This site on 8-oxo-dGTP diphosphatase poses a problem of fit and water: a helical minibinder must cover largely nonpolar strands while accommodating the charges and backbone groups around them. All structures and outcomes here are computed, and none has been measured.

Target: MSDTPRKILLVAACALIDTDGRILLAQRPEGKSLAGLWEFPGGKVEPGETPEETLVRELEEELGIQTKIPCLAPLTFASHSYETFHLLMPLYICRRFEGIPTGREGQAIKWVRSNALRDYPMPPADEPLIPILQDLL

Starting binder: QLDEEEKEIIQFLVRMAKGIIKYNLERGKFTEEFFIDFMKSLRELFKENPEFDPYYYKIKEKFEKLAEEFFKKR

Computed backbone of the complex, before any changes:
Amino acid sequence: MSDTPRKILLVAACALIDTDGRILLAQRPEGKSLAGLWEFPGGKVEPGETPEETLVRELEEELGIQTKIPCLAPLTFASHSYETFHLLMPLYICRRFEGIPTGREGQAIKWVRSNALRDYPMPPADEPLIPILQDLL
Amino acid sequence: QLDEEEKEIIQFLVRMAKGIIKYNLERGKFTEEFFIDFMKSLRELFKENPEFDPYYYKIKEKFEKLAEEFFKKR
Repeated sequence: MSDTPRKILLVAACALIDTDGRILLAQRPEGKSLAGLWEFPGGKVEPGETPEETLVRELEEELGIQTKIPCLAPLTFASHSYETFHLLMPLYICRRFEGIPTGREGQAIKWVRSNALRDYPMPPADEPLIPILQDLL
Repeated sequence: QLDEEEKEIIQFLVRMAKGIIKYNLERGKFTEEFFIDFMKSLRELFKENPEFDPYYYKIKEKFEKLAEEFFKKR
């Protein structure tokens, strides 16, 4: 282990975009690492899942919304080395979903204009995604 | 030699890269500059995980062929 590369953590994340072009952020709750930081909804890819399947599952679990794989468009990815692991995280966008997002796991959620994304402190891995989303919108 | 977890990571990378390339091509944002920057990001990931390095060149060759086909279809 000491002579092996960092373990790769596979995460899928989604920028939900409403009809006004706002992006949904979720705040990490107390008791988790990086508590208080705002992030794009998503989660760890489980064995045997595609990242799109992960997002369909996680968006329902975390926010209570339903979407379909064709509604998830892979825009870019984040790649970031932490002390003990390397994060690899495709960022999808989703403009079509059913339901009203609610923070079902105790997280605060906020619809944020793209030009205000930098007002919300985010993990280091997520920050480079901001200008890519701003160019999209 | 890759174990099963490492094979799953490589499959994930290929799926991710194909999807990102396809989507940005379809929306008119896939340029040679974008592709070059995208491949640099993949190279940096593989350098930080050297046991994957032999697969970098297989992935690079595949995506360079796809990019050539897309740009030539203008």

Mutations are always in the binder. Each design is compared with the baseline, the best design so far.

## Design 1

Are E5→M and R27→P predicted to weaken binding? Yes, sharply. In the baseline, these helix 1 residues only graze the target, E5 at K7 and R27 at L75 and L136. The variant has no reliable placement. Proline may disrupt the helix, but the two effects cannot be separated.

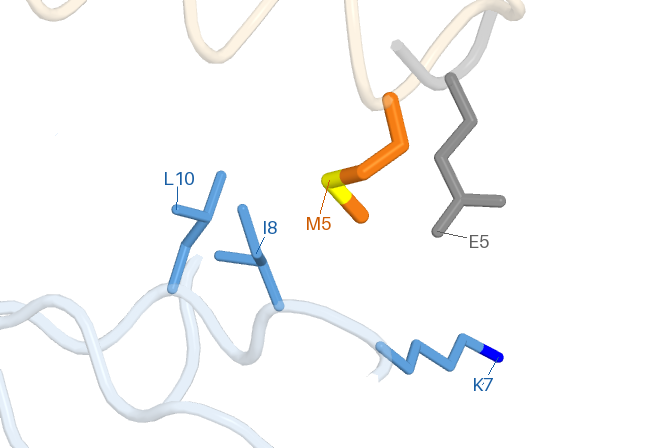
E5→M overlaid on the earlier pose near target K7, I8 and L10, with the old side chain gray, the new orange and the target blue. In every panel, a dashed line is a polar contact in that particular model; only those that persist from model to model count as bonds in the text.

## Design 2

Is L45→M a predicted upgrade or downgrade? A large downgrade. L45, on helix 2, rests against target H86 and L88; with methionine, the binder cannot be placed confidently. A longer, more flexible chain may fit this spot poorly.

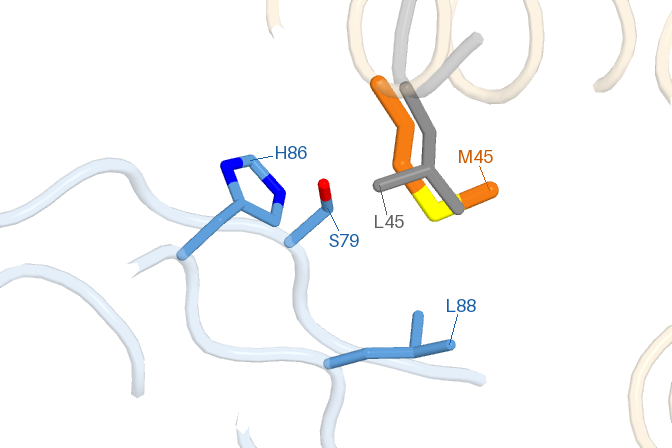
L45→M near target S79, H86 and L88.

## Design 3

Briefly: M16→V with E51→Y, and predicted binding? Little effect. M16, on helix 1, reaches target F77, L88 and P90, while the shorter valine keeps only P90. On helix 3, tyrosine loses E51's faint touch on target P5. The contacts do not explain why these losses are tolerated.

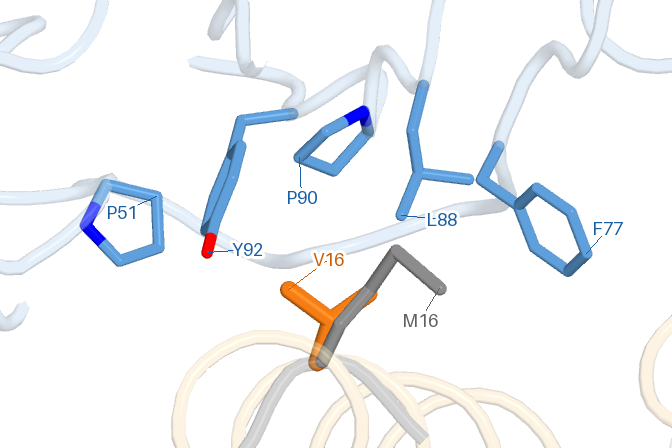
M16→V near target F77, L88 and P90.

## Design 4

With E5→A and N49→D, should we expect improvement? No, expect a steep decline, with an uncertain pose. E5 is peripheral, whereas N49, in a loop, lies against target I8. A charge beside that nonpolar side chain could be costly, though neither mutation is tested alone.

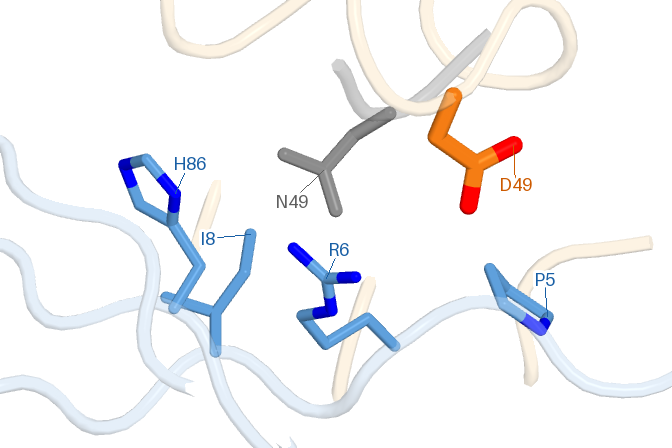
N49→D near target P5, R6 and I8.

## Design 5

Does F12→W weaken predicted binding? Yes, it does. Tryptophan, on helix 1, meets the same target residues as phenylalanine: L10, P51, L88 and P90. Binder E48 gains packing on target S81, but binder M16 loses target L88, suggesting that the larger ring crowds its neighbors.

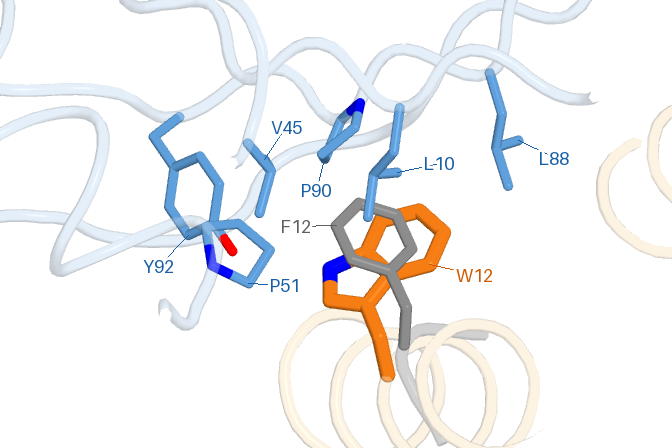
F12→W near target L10, P51, L88 and P90.

## Design 6

Should I20→F count as an upgrade or a downgrade? A large downgrade is predicted. I20, on helix 1, lies along target P74, L75, T76 and F77. Phenylalanine yields no dependable pose, perhaps because a rigid ring cannot match isoleucine's fit against the strand.

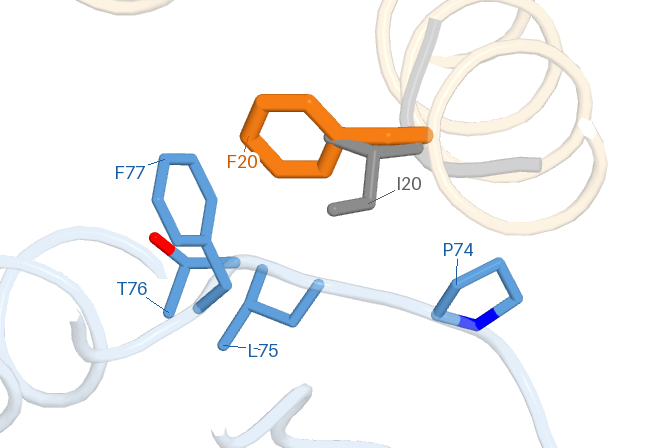
I20→F beside target P74 through F77.

## Design 7

What does F52→E do to predicted binding? It greatly impairs it, leaving the pose unresolved. F52, on helix 3, covers target I8. Glutamate probably sacrifices that hydrophobic cover and may also unsettle the binder's fold.

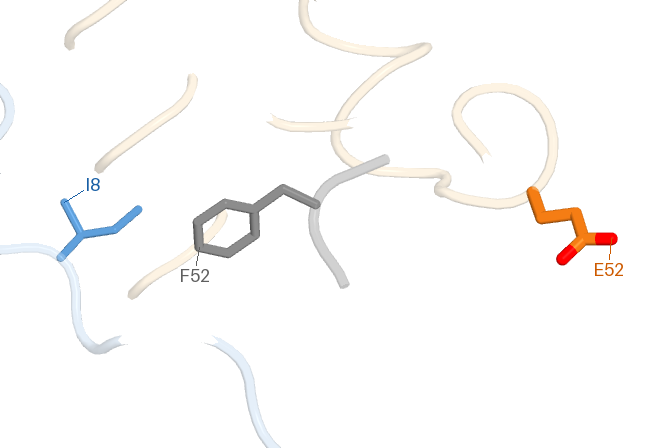
F52→E overlaid on the earlier pose near target I8.

## Design 8

If we introduced E5→Q, should the binder improve? No, expect a decline. E5 barely reaches target K7, and glutamine makes no lasting contact. Lost attraction to the lysine is plausible, and fits the earlier neutral replacements here, although the contact is slim evidence.

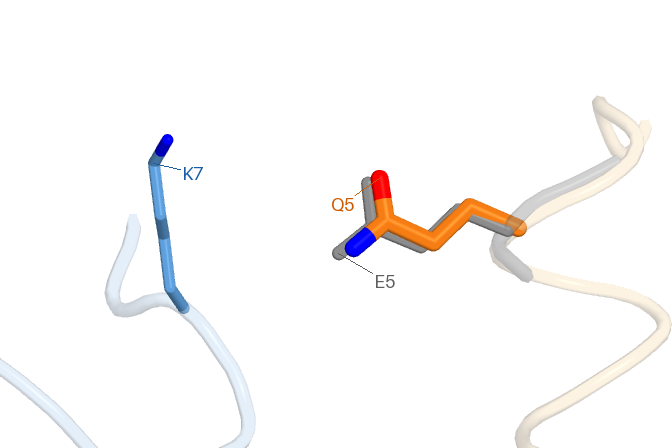
E5→Q near target K7.

## Design 9

Are F12→M and M16→Y expected to weaken binding? Yes, severely. The original residues share target L88 and P90, and the variant finds no convincing pose. Moving the aromatic bulk one helical turn along may spoil the fit, but either mutation could be responsible.

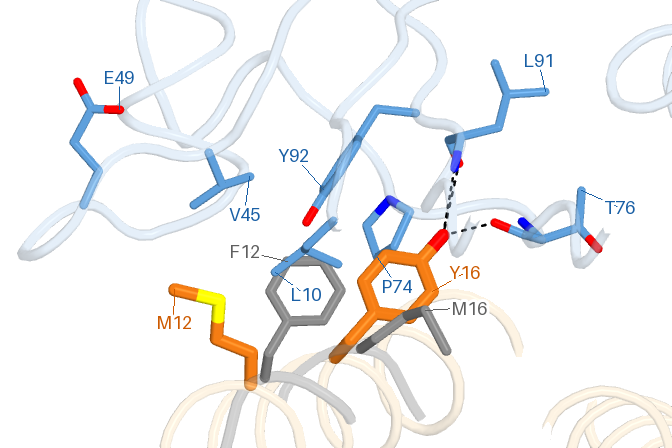
M16→Y and F12→M with target L10, V45, P74 and T76.

## Design 10

Is Y23→F a predicted upgrade or downgrade? An upgrade, and it becomes the baseline. The ring, on helix 1, keeps target A73, P74 and L75 and adds I93. Removing the hydroxyl probably lets it settle into this nonpolar patch without stripping water from a polar group.

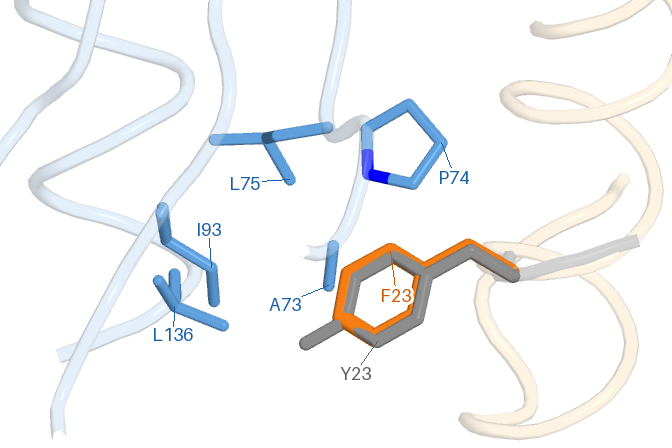
Y23→F near target A73, P74, L75 and I93.

## Design 11

Briefly: L45→V and predicted binding? It improves it, and is carried forward. Valine keeps target L88 but gives up H86, while binder N49 loses target I8. Fewer contacts do not explain a gain; given methionine's result, a compact side chain may let helix 2 sit more comfortably.

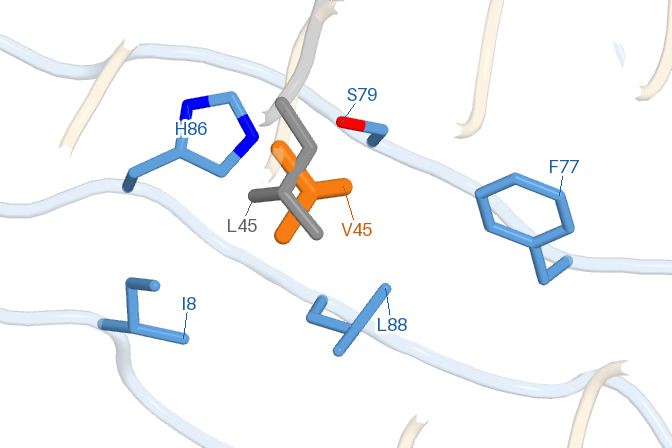
L45→V near target H86 and L88.

## Design 12

Would we expect F12→Y with I20→A to improve the binder? No, expect a large decline and no trustworthy pose. Tyrosine brings a hydroxyl to where F12 meets target L10, V45, P51, L88 and P90. Alanine is probably too short to replace I20 along target P74 through F77. Either could hurt.

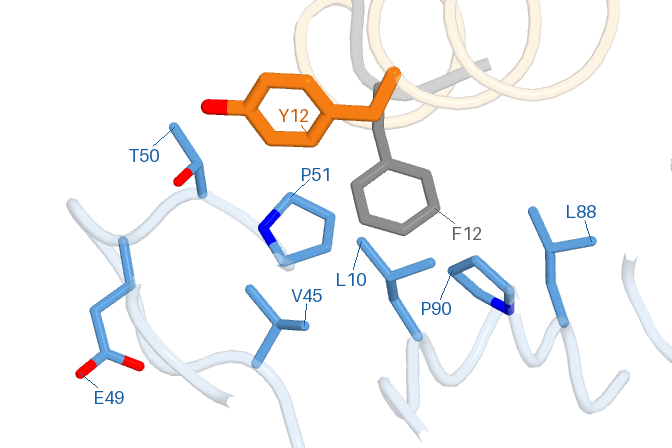
F12→Y near target L10, V45, P51 and P90.

## Design 13

Do L42→M and E48→A weaken predicted binding? No, it looks unaffected, and the baseline stays. On helix 2, methionine turns a glancing contact with target F77 into packing. Alanine loses E48's salt bridge to target R6 and hydrogen bond to S81, but keeps H86 and forms a backbone-to-backbone hydrogen bond with R6. Gains and losses may cancel.

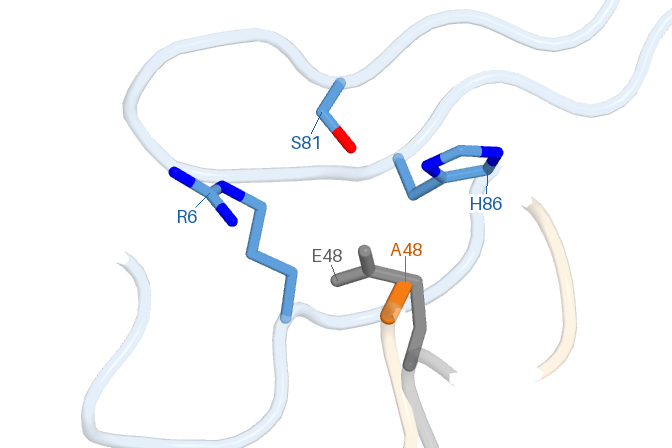
E48→A near target R6, S81 and H86.

## Design 14

Is F12→N with E48→A a predicted upgrade or downgrade? An upgrade, and both are kept. Asparagine retains only target L10 and P51 from the ring's contacts. A48 again bonds to target R6's backbone, and now touches I8. Elsewhere, binder E8 bonds to target G48's backbone, and binder N49 and F52 gain target P5 and I8, respectively. Smaller side chains may let the binder reseat, but neither mutation earns the credit alone.

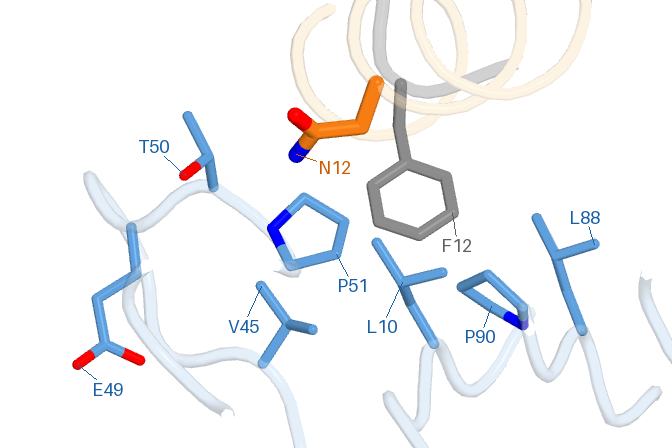
F12→N near target L10, E49 and P51.

## Design 15

How do I20→K and N24→D affect predicted binding? They impair it badly, and the pose shifts. Lysine keeps target P74 and L75, hydrogen-bonding to the latter's backbone, but loses T76 and F77. Aspartate loses N24's bond to that backbone, plausibly because it lacks the amide's hydrogen donor. Both put charge against a largely nonpolar strand.

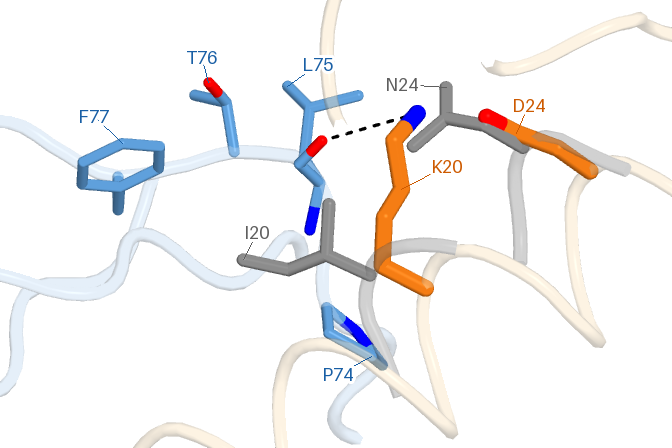
I20→K and N24→D beside target P74 through F77.

## Design 16

If we introduced V45→G, should we expect improvement? No, expect a decline. Valine packs against target L88, whereas glycine only skims I8, S79, H86 and L88. Despite new hydrogen bonds elsewhere, removing the side chain probably leaves a gap and loosens helix 2.

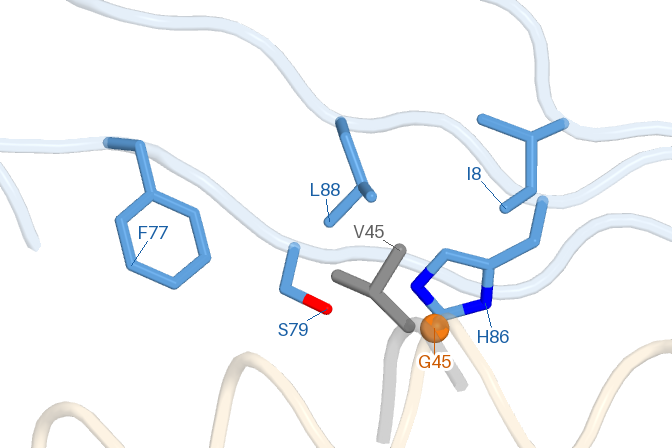
V45→G near target I8, S79, H86 and L88.

## Design 17

Do E8→K and K29→L weaken predicted binding? Yes, greatly. On helix 1, lysine loses E8's contact with target P47 and hydrogen bond to G48's backbone. In the loop, leucine trades K29's salt bridge with target D135 for packing on L136. Two polar anchors vanish together, so their individual worth is unclear.

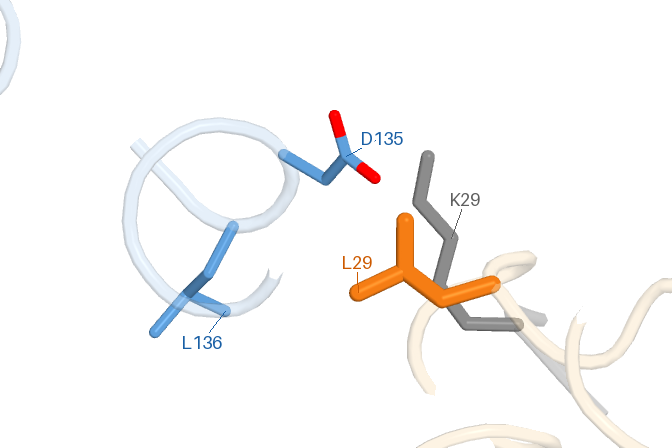
K29→L near target D135 and L136.

## Design 18

Is L13→I with P50→K a predicted upgrade or downgrade? An upgrade, giving a new baseline. Isoleucine, on helix 1, holds target L88 as leucine does. Lysine, on helix 3, loses proline's slight touch on target P5, and binder N12 and L42 each lose a contact. These changes do not explain the gain, which could come from either mutation.

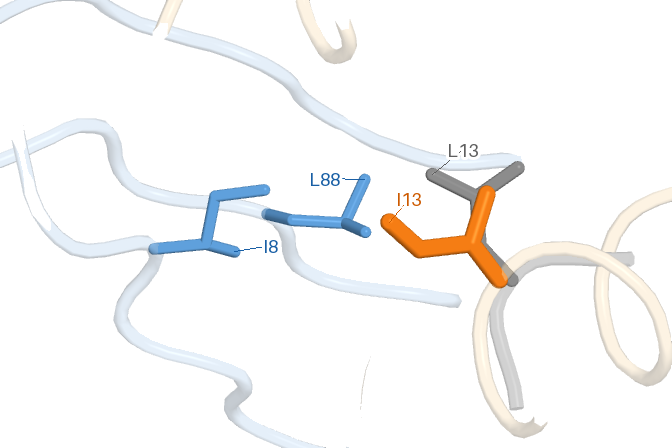
L13→I near target I8 and L88.

## Design 19

Briefly: N12→V with F23→R, and predicted binding? They strongly impair it. Valine adds target P51 to asparagine's L10 contact, but arginine only brushes the A73, L75 and I93 patch that F23 covers. Binder E8 also loses its hold on target P47 and G48. Charge on the nonpolar patch is a likely cause, though not isolated.

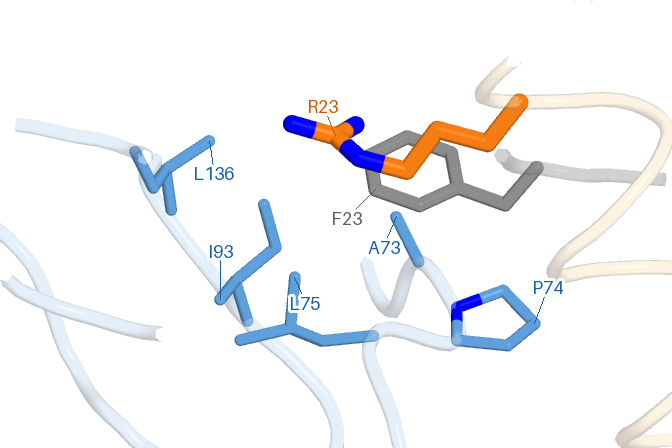
F23→R near target A73, L75 and I93.

## The resulting binder

Design 18 is the best overall, carrying F12→N, L13→I, Y23→F, L45→V, E48→A and P50→K. It is predicted to bind far better than the starting binder, with a confidently modelled interface.

Final binder: QLDEEEKEIIQNIVRMAKGIIKFNLERGKFTEEFFIDFMKSLREVFKANKEFDPYYYKIKEKFEKLAEEFFKKR

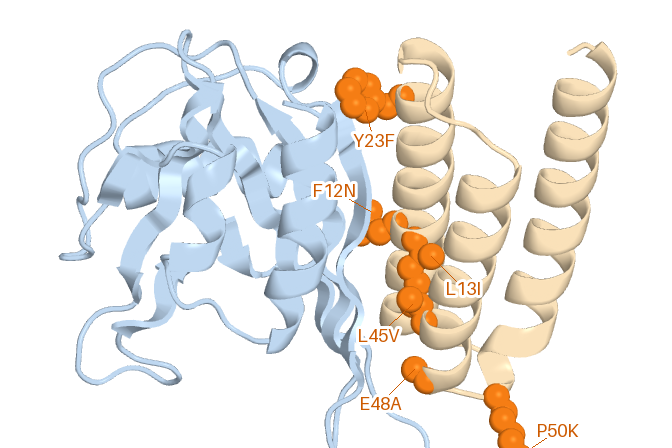
The final complex, with the target pale blue, the binder pale orange and the mutated side chains as orange spheres.

## What this target wants

The predictions favor well-fitted nonpolar side chains over the target's strands. Binder I20 follows target P74 through F77, and F23 suits the A73, L75 and I93 patch better than tyrosine. Binder I9 and F52 cover target I8, while I13, M16 and V45 gather around target L88, and M16, F38 and S41 meet target F77. Position 45 favors a compact branched side chain over methionine or glycine. Small residues at 12 and 48, asparagine and alanine, are favored as a pair.

Around this center, the modelled polar anchors run from binder E8 to target G48's backbone, R15 to target E52, N24 to target L75's backbone, K29 to target D135, and A48's backbone to that of target R6. Glutamate is also preferred at binder position 5.

The predictions disfavor extra bulk at binder positions 12 and 20 and glutamate at 52. Paired mutations also caution against charge at 20, 23, 24 or 49, proline at 27, and removing the anchors at 8 and 29. Here, fit appears to matter more than the number of contacts.